The target was a virus protein from Alphaproteobacteria.

Target sequence: MAAIALPENLDLKAAVPLKAALLARRGAPIEIEADQVRRFGGLCLQVLLAARKAWDHDGQSFSIKGPSEAFVETTRLFGAEKALLSAEFQGAES

Starting binder sequence: SEETFTPKEFLKIKKAFEKILEIAEKKGLDKEVLKTAKKIYDHAFFGTEKYEIEEEELSVEEAIKLLKEFLNKKPDSKETKEAIELIMKVAKQ

Co-folded model of the target and the binder:
């Protein structure tokens, strides 16, 4: 199980390091702690969405834990809440 | 693989968004739609204010192309997609 703690500011400057941290951990299940996020910009959102797709492609679990109110609000505005915060992604699986 | 914008590409999209918003506002787009589009802009481009790029004038067509690329690489919020599409539609008129 790999782990990443997101910083308070997911801004333009954070996008390249976040992408690098995710790439370094690809190949294993990942937990992403989002409880400290205060500001969440669109580029970092795209980085997380691309990572979700990569983990889904690999068949590895991807979870965001403890998302702050600011994190949730941004995902809702951009329609990313289900893609990033849903625990269950395969709707037909039982 | 991964399909994210570079920081430079993202800043160019920011400028395209600003141009299209300005044109749509001048053409009298509904104020609630403008409010939604501005909220999307503020959230999308948080933390970019001190990162200016020297950029050439964007035509309306170039700005629309960049906004379409932005929509293509972000998740679908019906409200977000509709607002961005509407400012583009009005800007083309």
């Amino acid at each position: 199980m790999a782990a990443i703690a997101l910083p308070e500011n997911l801004d333009l400057k954070a996008a390249v390091p976040l992408k690098a941290a995710l790439l370094a951990r690809r190949g294993a299940p990942i937990e992403i702690e989002a409880d400290q996020v205060r500001r969440f910009g669109g580029l970092c959102l795209q980085v997380l969405l691309a990572a979700r797709k990569a983990w889904d492609h690999d068949g590895q679990s991807f979870s965001i834990k403890g998302p702050s109110e600011a994190f949730v609000e941004t995902t809702r505005l951009f329609g990313a809440e289900k893609a990033l915060l849903s625990a269950e992604f395969q709707g037909a699986e039982s | 693989s991964e399909e994210t914008f570079t920081p430079k590409e993202f800043l160019k999209i920011k400028k395209a968004f600003e141009k299209i918003l300005e044109i749509a506002e001048k053409k009298g787009l509904d104020k609630e739609v403008l409010k939604t589009a501005k909220k999307i802009y503020d959230h999308a481009f948080f933390g970019t204010e001190k990162y200016e790029i020297e950029e050439e004038e964007l035509s309306v067509e170039e700005a629309i192309k960049l906004l379409k690329e932005f929509l293509n690489k972000k998740p679908d919020s019906k409200e977000t997609k509709e607002a961005i599409e509407l400012i583009m539609k009005v800007a083309k008129q």

Every structure and binding outcome described here was computed, and none was measured by experiment.

## Step 1: E2S and A44L

The binder was altered by E2S, at a loop residue that grazed target Ala50, and A44L, at a helix 2 residue that touched target Phe78 and shared a backbone hydrogen bond with target Gly42. Its predicted grip stayed about as it was. Binder Ser2 made no steady contact, while Leu44 repeated the alanine's contacts, suggesting that the extra bulk added little. The starting binder remained the template, the design on which the next edit was made.

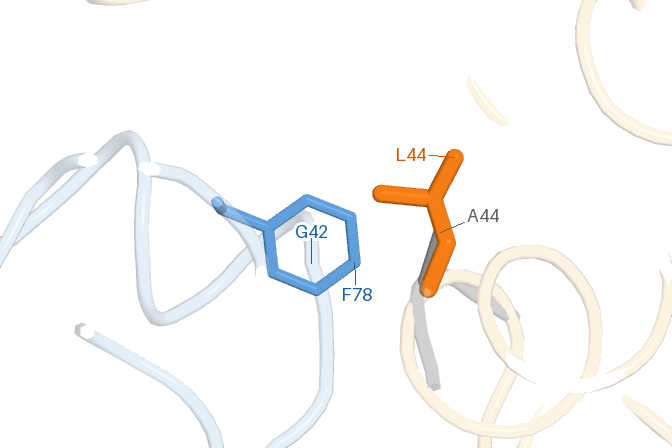
A44L is shown beside target Gly42 and Phe78, with the old side chain gray, the new one orange and target residues blue. The close-ups each come from a single predicted structure, whose polar contacts are dashed; the discussion ignores those that don't recur across predictions.

## Step 2: E2F

E2F replaced the same glutamate, which only brushed target Ala50. The variant showed better predicted binding and became the template. The new ring lay against target Lys19, Leu22, Leu23, Val47, Ala50 and Ala51, and the residue's backbone hydrogen-bonded to Lys19. Binder Phe5 and Lys73 also gained contacts with target Gln46. Covering this largely nonpolar patch, for which a charged glutamate is poorly suited, may have contributed.

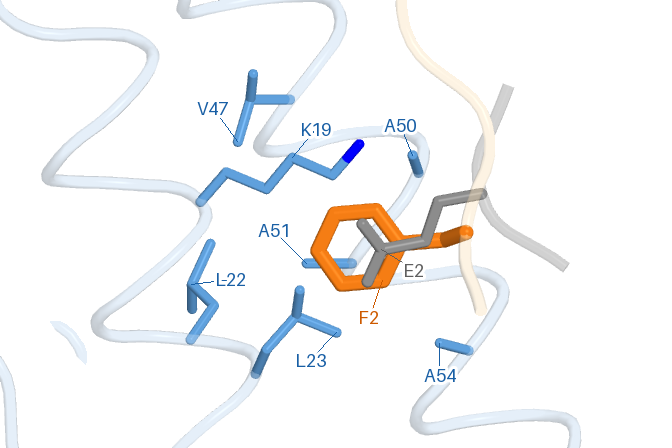
E2F is shown with target Lys19, Leu22, Leu23, Val47, Ala50 and Ala51.

## Step 3: T80L

Binder Thr80, in helix 4, hydrogen-bonded to the backbone of target Leu77. According to the prediction, T80L made the binder no better or worse at holding the target. The leucine gave up that bond and leaned on target Phe78, apparently an even trade of a polar contact for a nonpolar one. The edit was not kept.

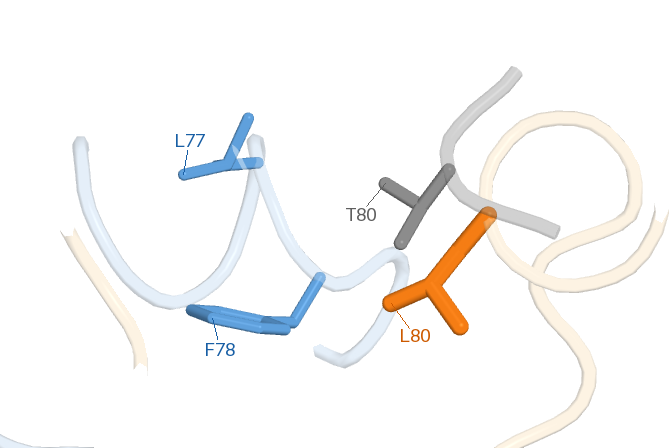
T80L is shown beside target Leu77 and Phe78.

## Step 4: F46E

F46E replaced a loop phenylalanine that spread across target Leu10, Asp11, Arg39, Phe40 and Gly41. The variant was predicted to bind about as strongly as the template. The glutamate touched only target Arg39, forming a salt bridge, and binder Lys74 gained a hydrogen bond to the backbone of target Gly42. The charge pairing probably just offset the loss of the ring's broad contact. The template was unchanged.

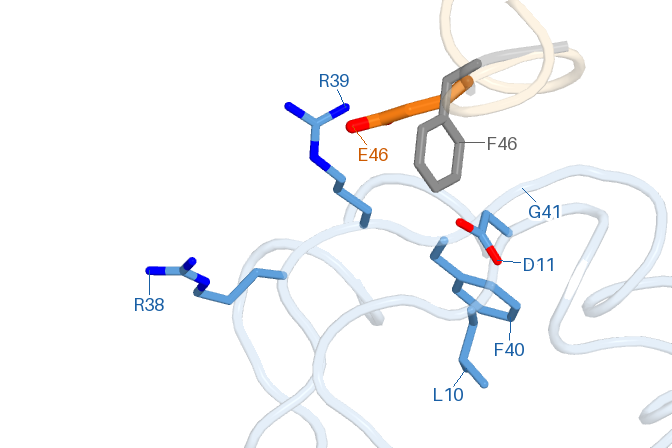
F46E is shown with target Leu10, Asp11, Arg39, Phe40 and Gly41.

## Step 5: H43Y and K74F

Binder His43, in helix 2, rested on target Leu77 and Phe78, while binder Lys74, in a loop, scarcely reached target Leu49 and Phe78. Together, H43Y and K74F greatly improved predicted binding, and both entered the template.

The tyrosine kept the histidine's contacts, extended to target Glu73 and Thr74, and hydrogen-bonded to Glu73. The phenylalanine settled among target Leu45, Gln46, Leu49 and Phe78. Elsewhere, binder Glu3 gained a backbone hydrogen bond to target Gln46, and binder Phe46 left target Asp11. A hydroxyl-bearing ring plausibly suited the polar rim of this surface, and a plain ring its hydrophobic center, but neither edit was tested alone.

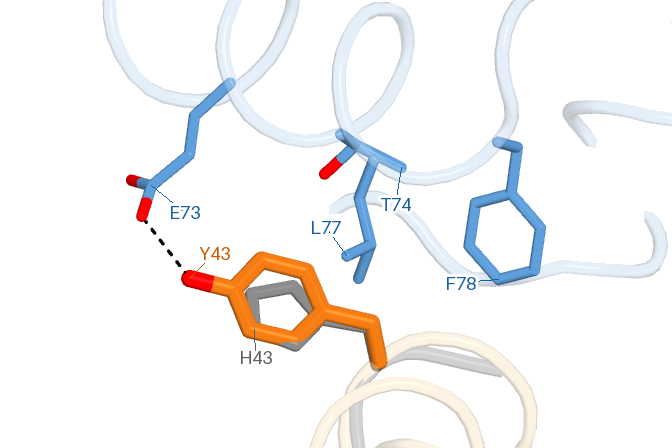
H43Y is shown with target Glu73, Thr74, Leu77 and Phe78.

## Step 6: F10V

Binder Phe10, in helix 1, touched target Leu12, Gly42 and Leu43. Modeling suggested that, upon F10V, the binder retained its affinity. Valine still reached both leucines, so a smaller hydrophobic group seemed sufficient, although several backbone hydrogen bonds also rearranged elsewhere. The template kept Phe10.

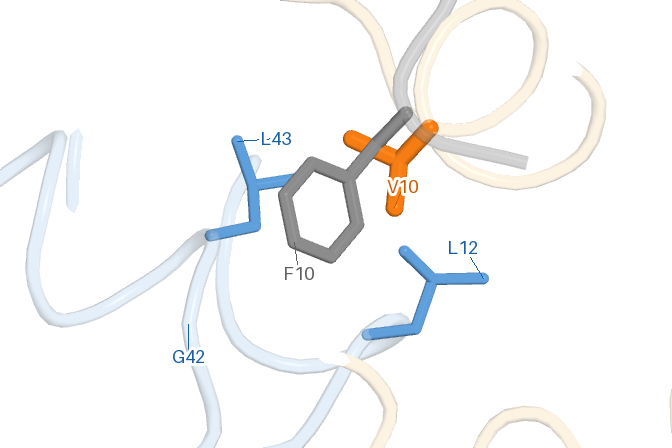
F10V is shown beside target Leu12, Gly42 and Leu43.

## Step 7: T4K

The binder was altered by T4K, at a loop threonine that hydrogen-bonded to target Lys19 and sat against Lys19, Gln46 and Val47. Its predicted grip was thereby greatly loosened. The lysine made a backbone hydrogen bond to target Gln46 but lay near the like charge of target Lys53, and binder Phe2 and Glu3 lost their backbone bonds to the target. A long, positive side chain between target lysines probably displaced this segment. The edit was discarded.

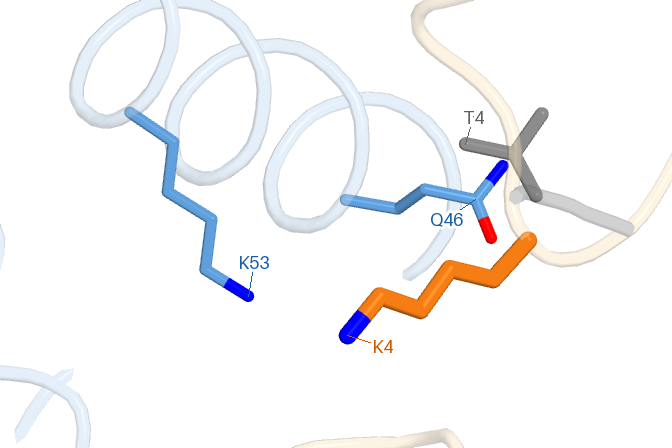
T4K is shown with target Gln46 and Lys53, with the old binder overlaid on the new pose.

## Step 8: D76K

D76K reversed the charge of a loop residue that only skimmed target Gly79. The variant showed poorer predicted binding and was set aside. The lysine formed a backbone hydrogen bond with target Phe78, but binder Phe74 traded target Leu49 for Gly42, and binder Glu3 and Lys73 lost contacts with target Gln46. The aspartate may have mattered mainly for the shape of its loop.

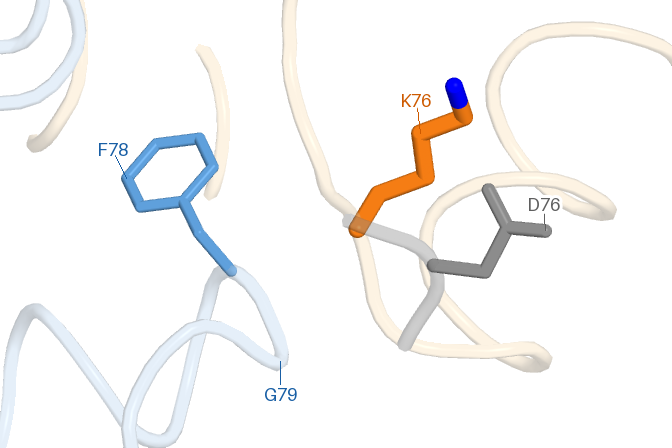
D76K is shown beside target Phe78 and Gly79.

## Step 9: F2V

Binder Phe2 covered the patch around target Leu22, Leu23 and Ala50. According to the prediction, F2V made the binder worse at holding the target. Valine kept the backbone bond to target Lys19 but no longer reached target Leu22, Val47 or Ala51, and binder Glu3 and Pro75 each lost a contact. Valine may have fitted poorly in the ring's place, though lost coverage need not have been the cause. The template kept Phe2.

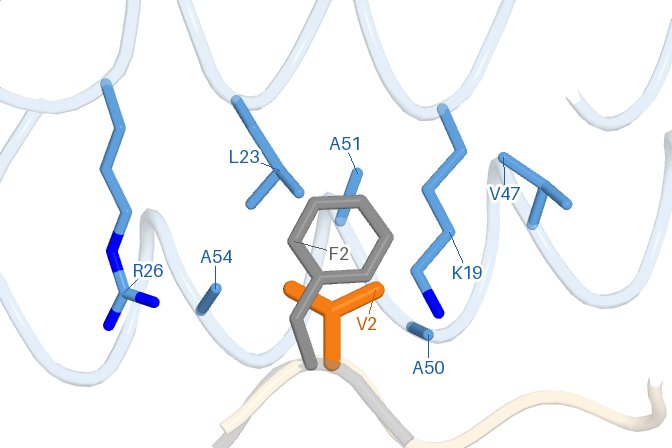
F2V is shown with target Lys19, Leu23, Val47, Ala50 and Ala51.

## Step 10: A44F and P75L

A44F enlarged the alanine beside target Gly42 and Phe78, and P75L replaced a loop proline resting on target Leu49. The variant was predicted to bind far less strongly than the template. Binder Phe44 preserved the alanine's contacts, whereas Leu75 moved from target Leu49 to Phe78. Binder Glu3, Lys39 and Lys73 also lost contacts. Either crowding by the ring or loss of the proline's rigidity could have been responsible, and neither edit was kept.

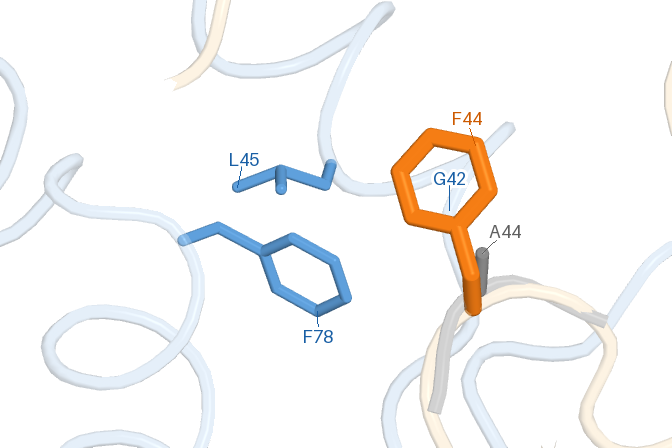
A44F is shown beside target Gly42, Leu45 and Phe78.

## Step 11: F46E

In the current template, binder Phe46 touched only target Arg39. Here F46E improved predicted binding and was carried forward. The glutamate kept that contact and added a salt bridge to the arginine. The same edit had been neutral in step 4, when the ring covered more of the target. With less contact to surrender, the charge pair probably became a net gain, illustrating how an edit's value can depend on its background.

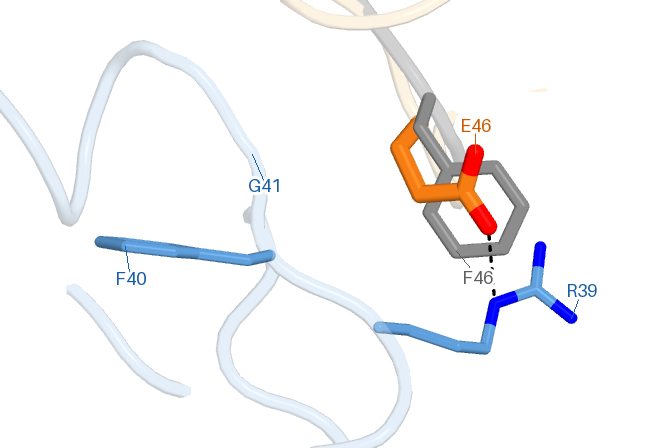
F46E is shown with target Arg39, Phe40 and Gly41.

## Step 12: P7I

Binder Pro7, in helix 1, lay against target Leu12 and Val16. Modeling suggested that affinity was retained upon P7I. Isoleucine touched only target Leu12, so the contact with Val16 appeared dispensable. The template kept its proline.

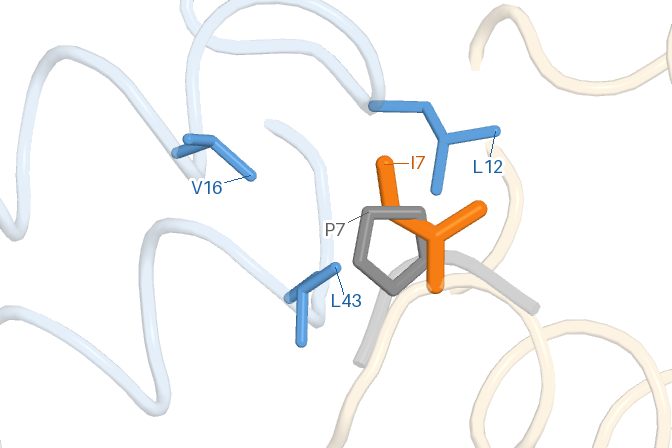
P7I is shown beside target Leu12, Val16 and Leu43.

## Step 13: D76Q

The binder was altered by D76Q, which put a neutral amide in place of the aspartate grazing target Gly79. Its predicted grip loosened, and the edit was dropped. As in step 8, a backbone bond to target Phe78 appeared, binder Phe74 met target Gly42, and binder Lys73 left target Gln46. Since a neutral residue echoed the lysine, losing the aspartate was a likelier cause than adding positive charge.

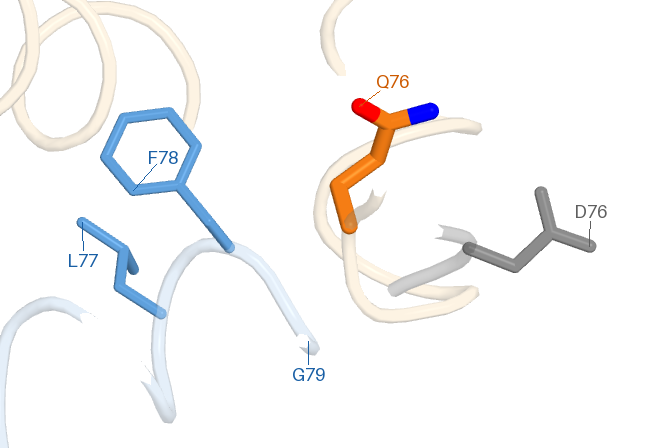
D76Q is shown with target Leu77, Phe78 and Gly79.

## Step 14: F2N

F2N put a small polar residue in place of the ring spanning the nonpolar patch beside target Lys19. The variant showed essentially unchanged predicted binding. Yet the asparagine made only glancing contact with target Ala50. The contacts did not explain why it was tolerated when valine, which kept more of them, was not. Phe2 stayed in the template.

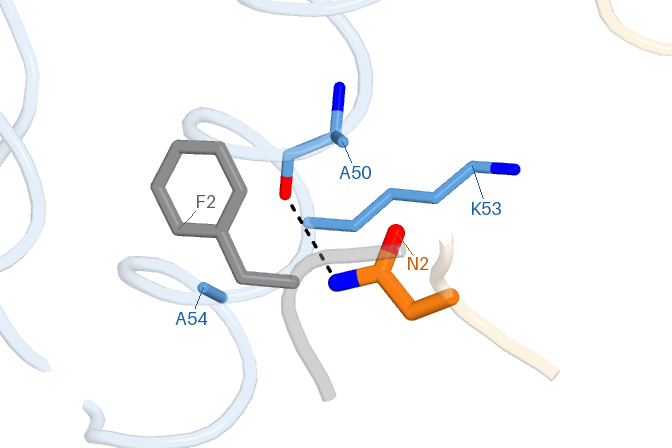
F2N is shown with target Ala50, Lys53 and Ala54, with the old binder overlaid on the new pose.

## Step 15: T4L and K73Q

Binder Thr4 hydrogen-bonded to target Lys19 and touched Val47, while binder Lys73, in helix 3, lay along target Gln46. According to the prediction, T4L with K73Q made the binder worse at holding the target. The leucine touched target Lys19, Gln46, Val47 and Ala50 without the hydrogen bond, and binder Phe2 lost target Val47. The glutamine hardly reached target Gln46. Leucine may have crowded the neighboring ring, but the two effects could not be separated. Neither edit was kept.

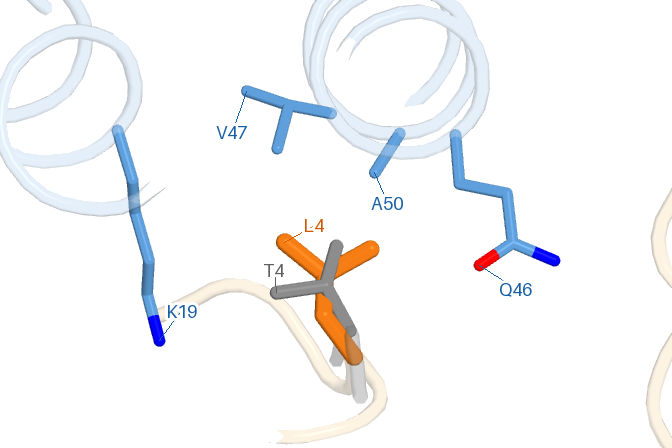
T4L is shown with target Lys19, Gln46, Val47 and Ala50.

## Step 16: P75W

P75W replaced the proline nestled against target Leu49, Gly79 and Ala80. The variant was predicted to bind far less strongly than the template and was discarded. Like leucine in step 10, tryptophan abandoned the proline's site for target Phe78. The compact, rigid proline probably provided a fit that larger side chains could not reproduce.

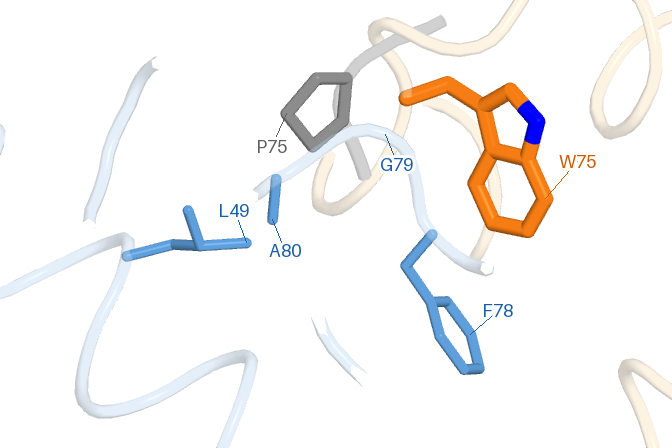
P75W is shown beside target Leu49, Phe78, Gly79 and Ala80.

## Step 17: F2W

F2W enlarged the ring lying on the patch around target Leu23 and Ala50. It had no appreciable effect on predicted binding. Tryptophan reached farther, to target Ala54 and Trp55, but lost target Val47 and the backbone bond to target Lys19. These changes plausibly canceled, and the template was unchanged.

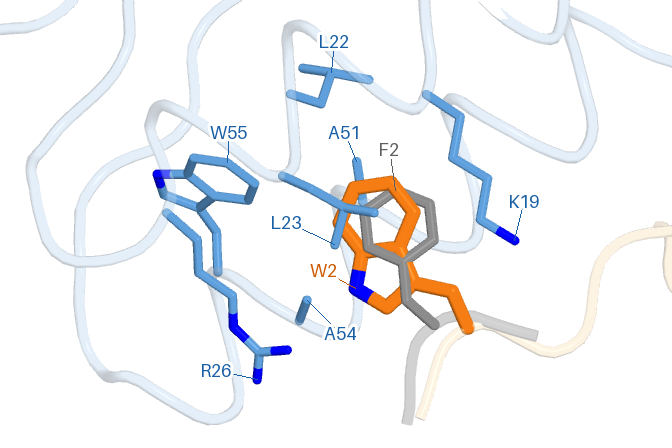
F2W is shown with target Lys19, Leu22, Leu23, Ala51, Ala54 and Trp55.

## Step 18: E46M and D76G

Binder Glu46 paired with target Arg39, and binder Asp76 lightly touched target Gly79. Modeling suggested that, upon E46M and D76G, the binder suffered a large loss of affinity. Methionine still touched the arginine but could not form a salt bridge, while glycine brought the loop rearrangement seen with D76K and D76Q. Both edits probably contributed, in unknown shares, and neither was kept.

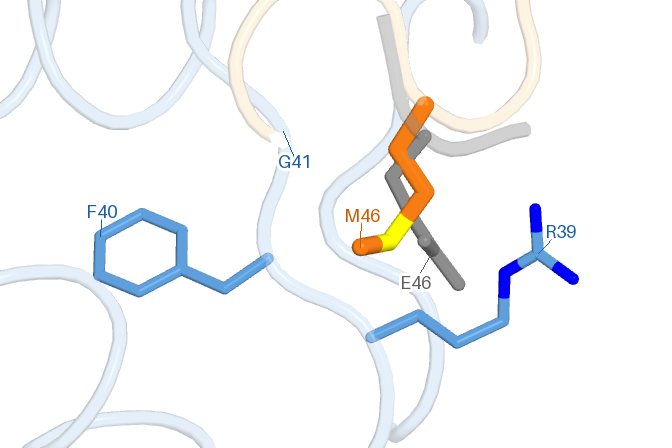
E46M is shown beside target Arg39, Phe40 and Gly41.

## Step 19: T4V

The binder was altered by T4V, which exchanged a hydroxyl for a methyl group on the residue that bonded to target Lys19 and touched target Val47. Its predicted grip stayed about the same. Valine lay against both residues without the hydrogen bond. Taken with the lysine and leucine variants, this suggested that a small, branched shape mattered more than the bond. The template kept Thr4.

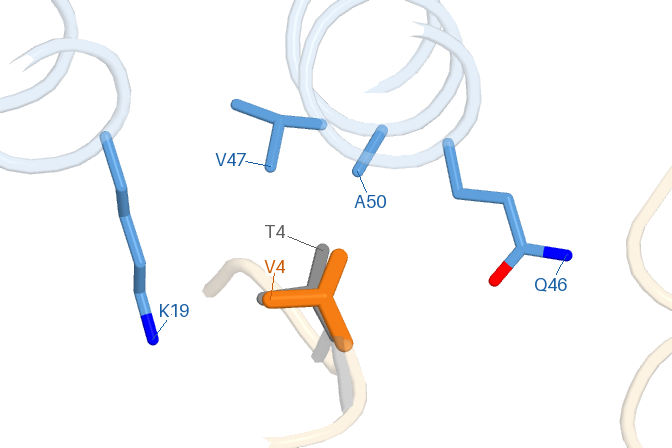
T4V is shown with target Lys19, Gln46, Val47 and Ala50.

## The resulting design

The best design in the series carried E2F, H43Y, F46E and K74F. It was predicted to bind far better than the starting binder, and its interface was modeled with confidence.

Final binder sequence: SFETFTPKEFLKIKKAFEKILEIAEKKGLDKEVLKTAKKIYDYAFEGTEKYEIEEEELSVEEAIKLLKEFLNKFPDSKETKEAIELIMKVAKQ

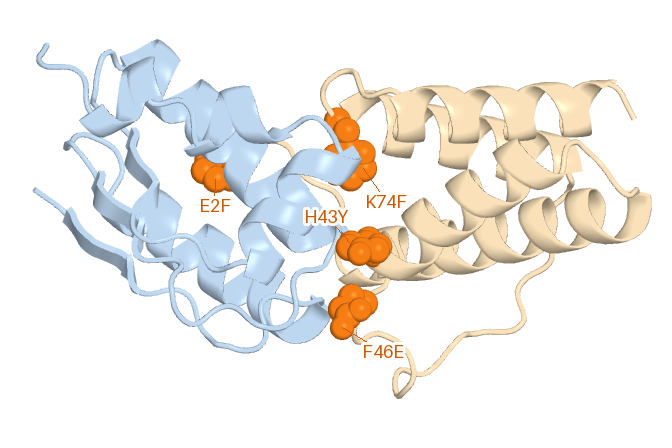
The whole complex is shown with the target pale blue, the binder pale orange and the side chains that differ from the start as orange spheres.

The predictions favored a binder that covered the hydrophobic surface around target Leu45, Leu49, Leu77 and Phe78. The aromatic pair of binder Tyr43 and Phe74 gave the largest gain there, alongside a compact Pro75 and an Asp76 that seemed to shape the loop. They also favored an acidic side chain at binder position 46, facing target Arg39, once that aromatic pair was present. At binder position 2, phenylalanine outperformed glutamate and valine, although tryptophan and asparagine did about as well. Binder position 4 suited a small, branched threonine or valine, while positions 7, 10 and 80 tolerated the nonpolar replacements tried.

The predictions disfavored lysine at binder position 4, bulky replacements for binder Pro75, and every tested substitution of binder Asp76, even though that residue hardly touched the target.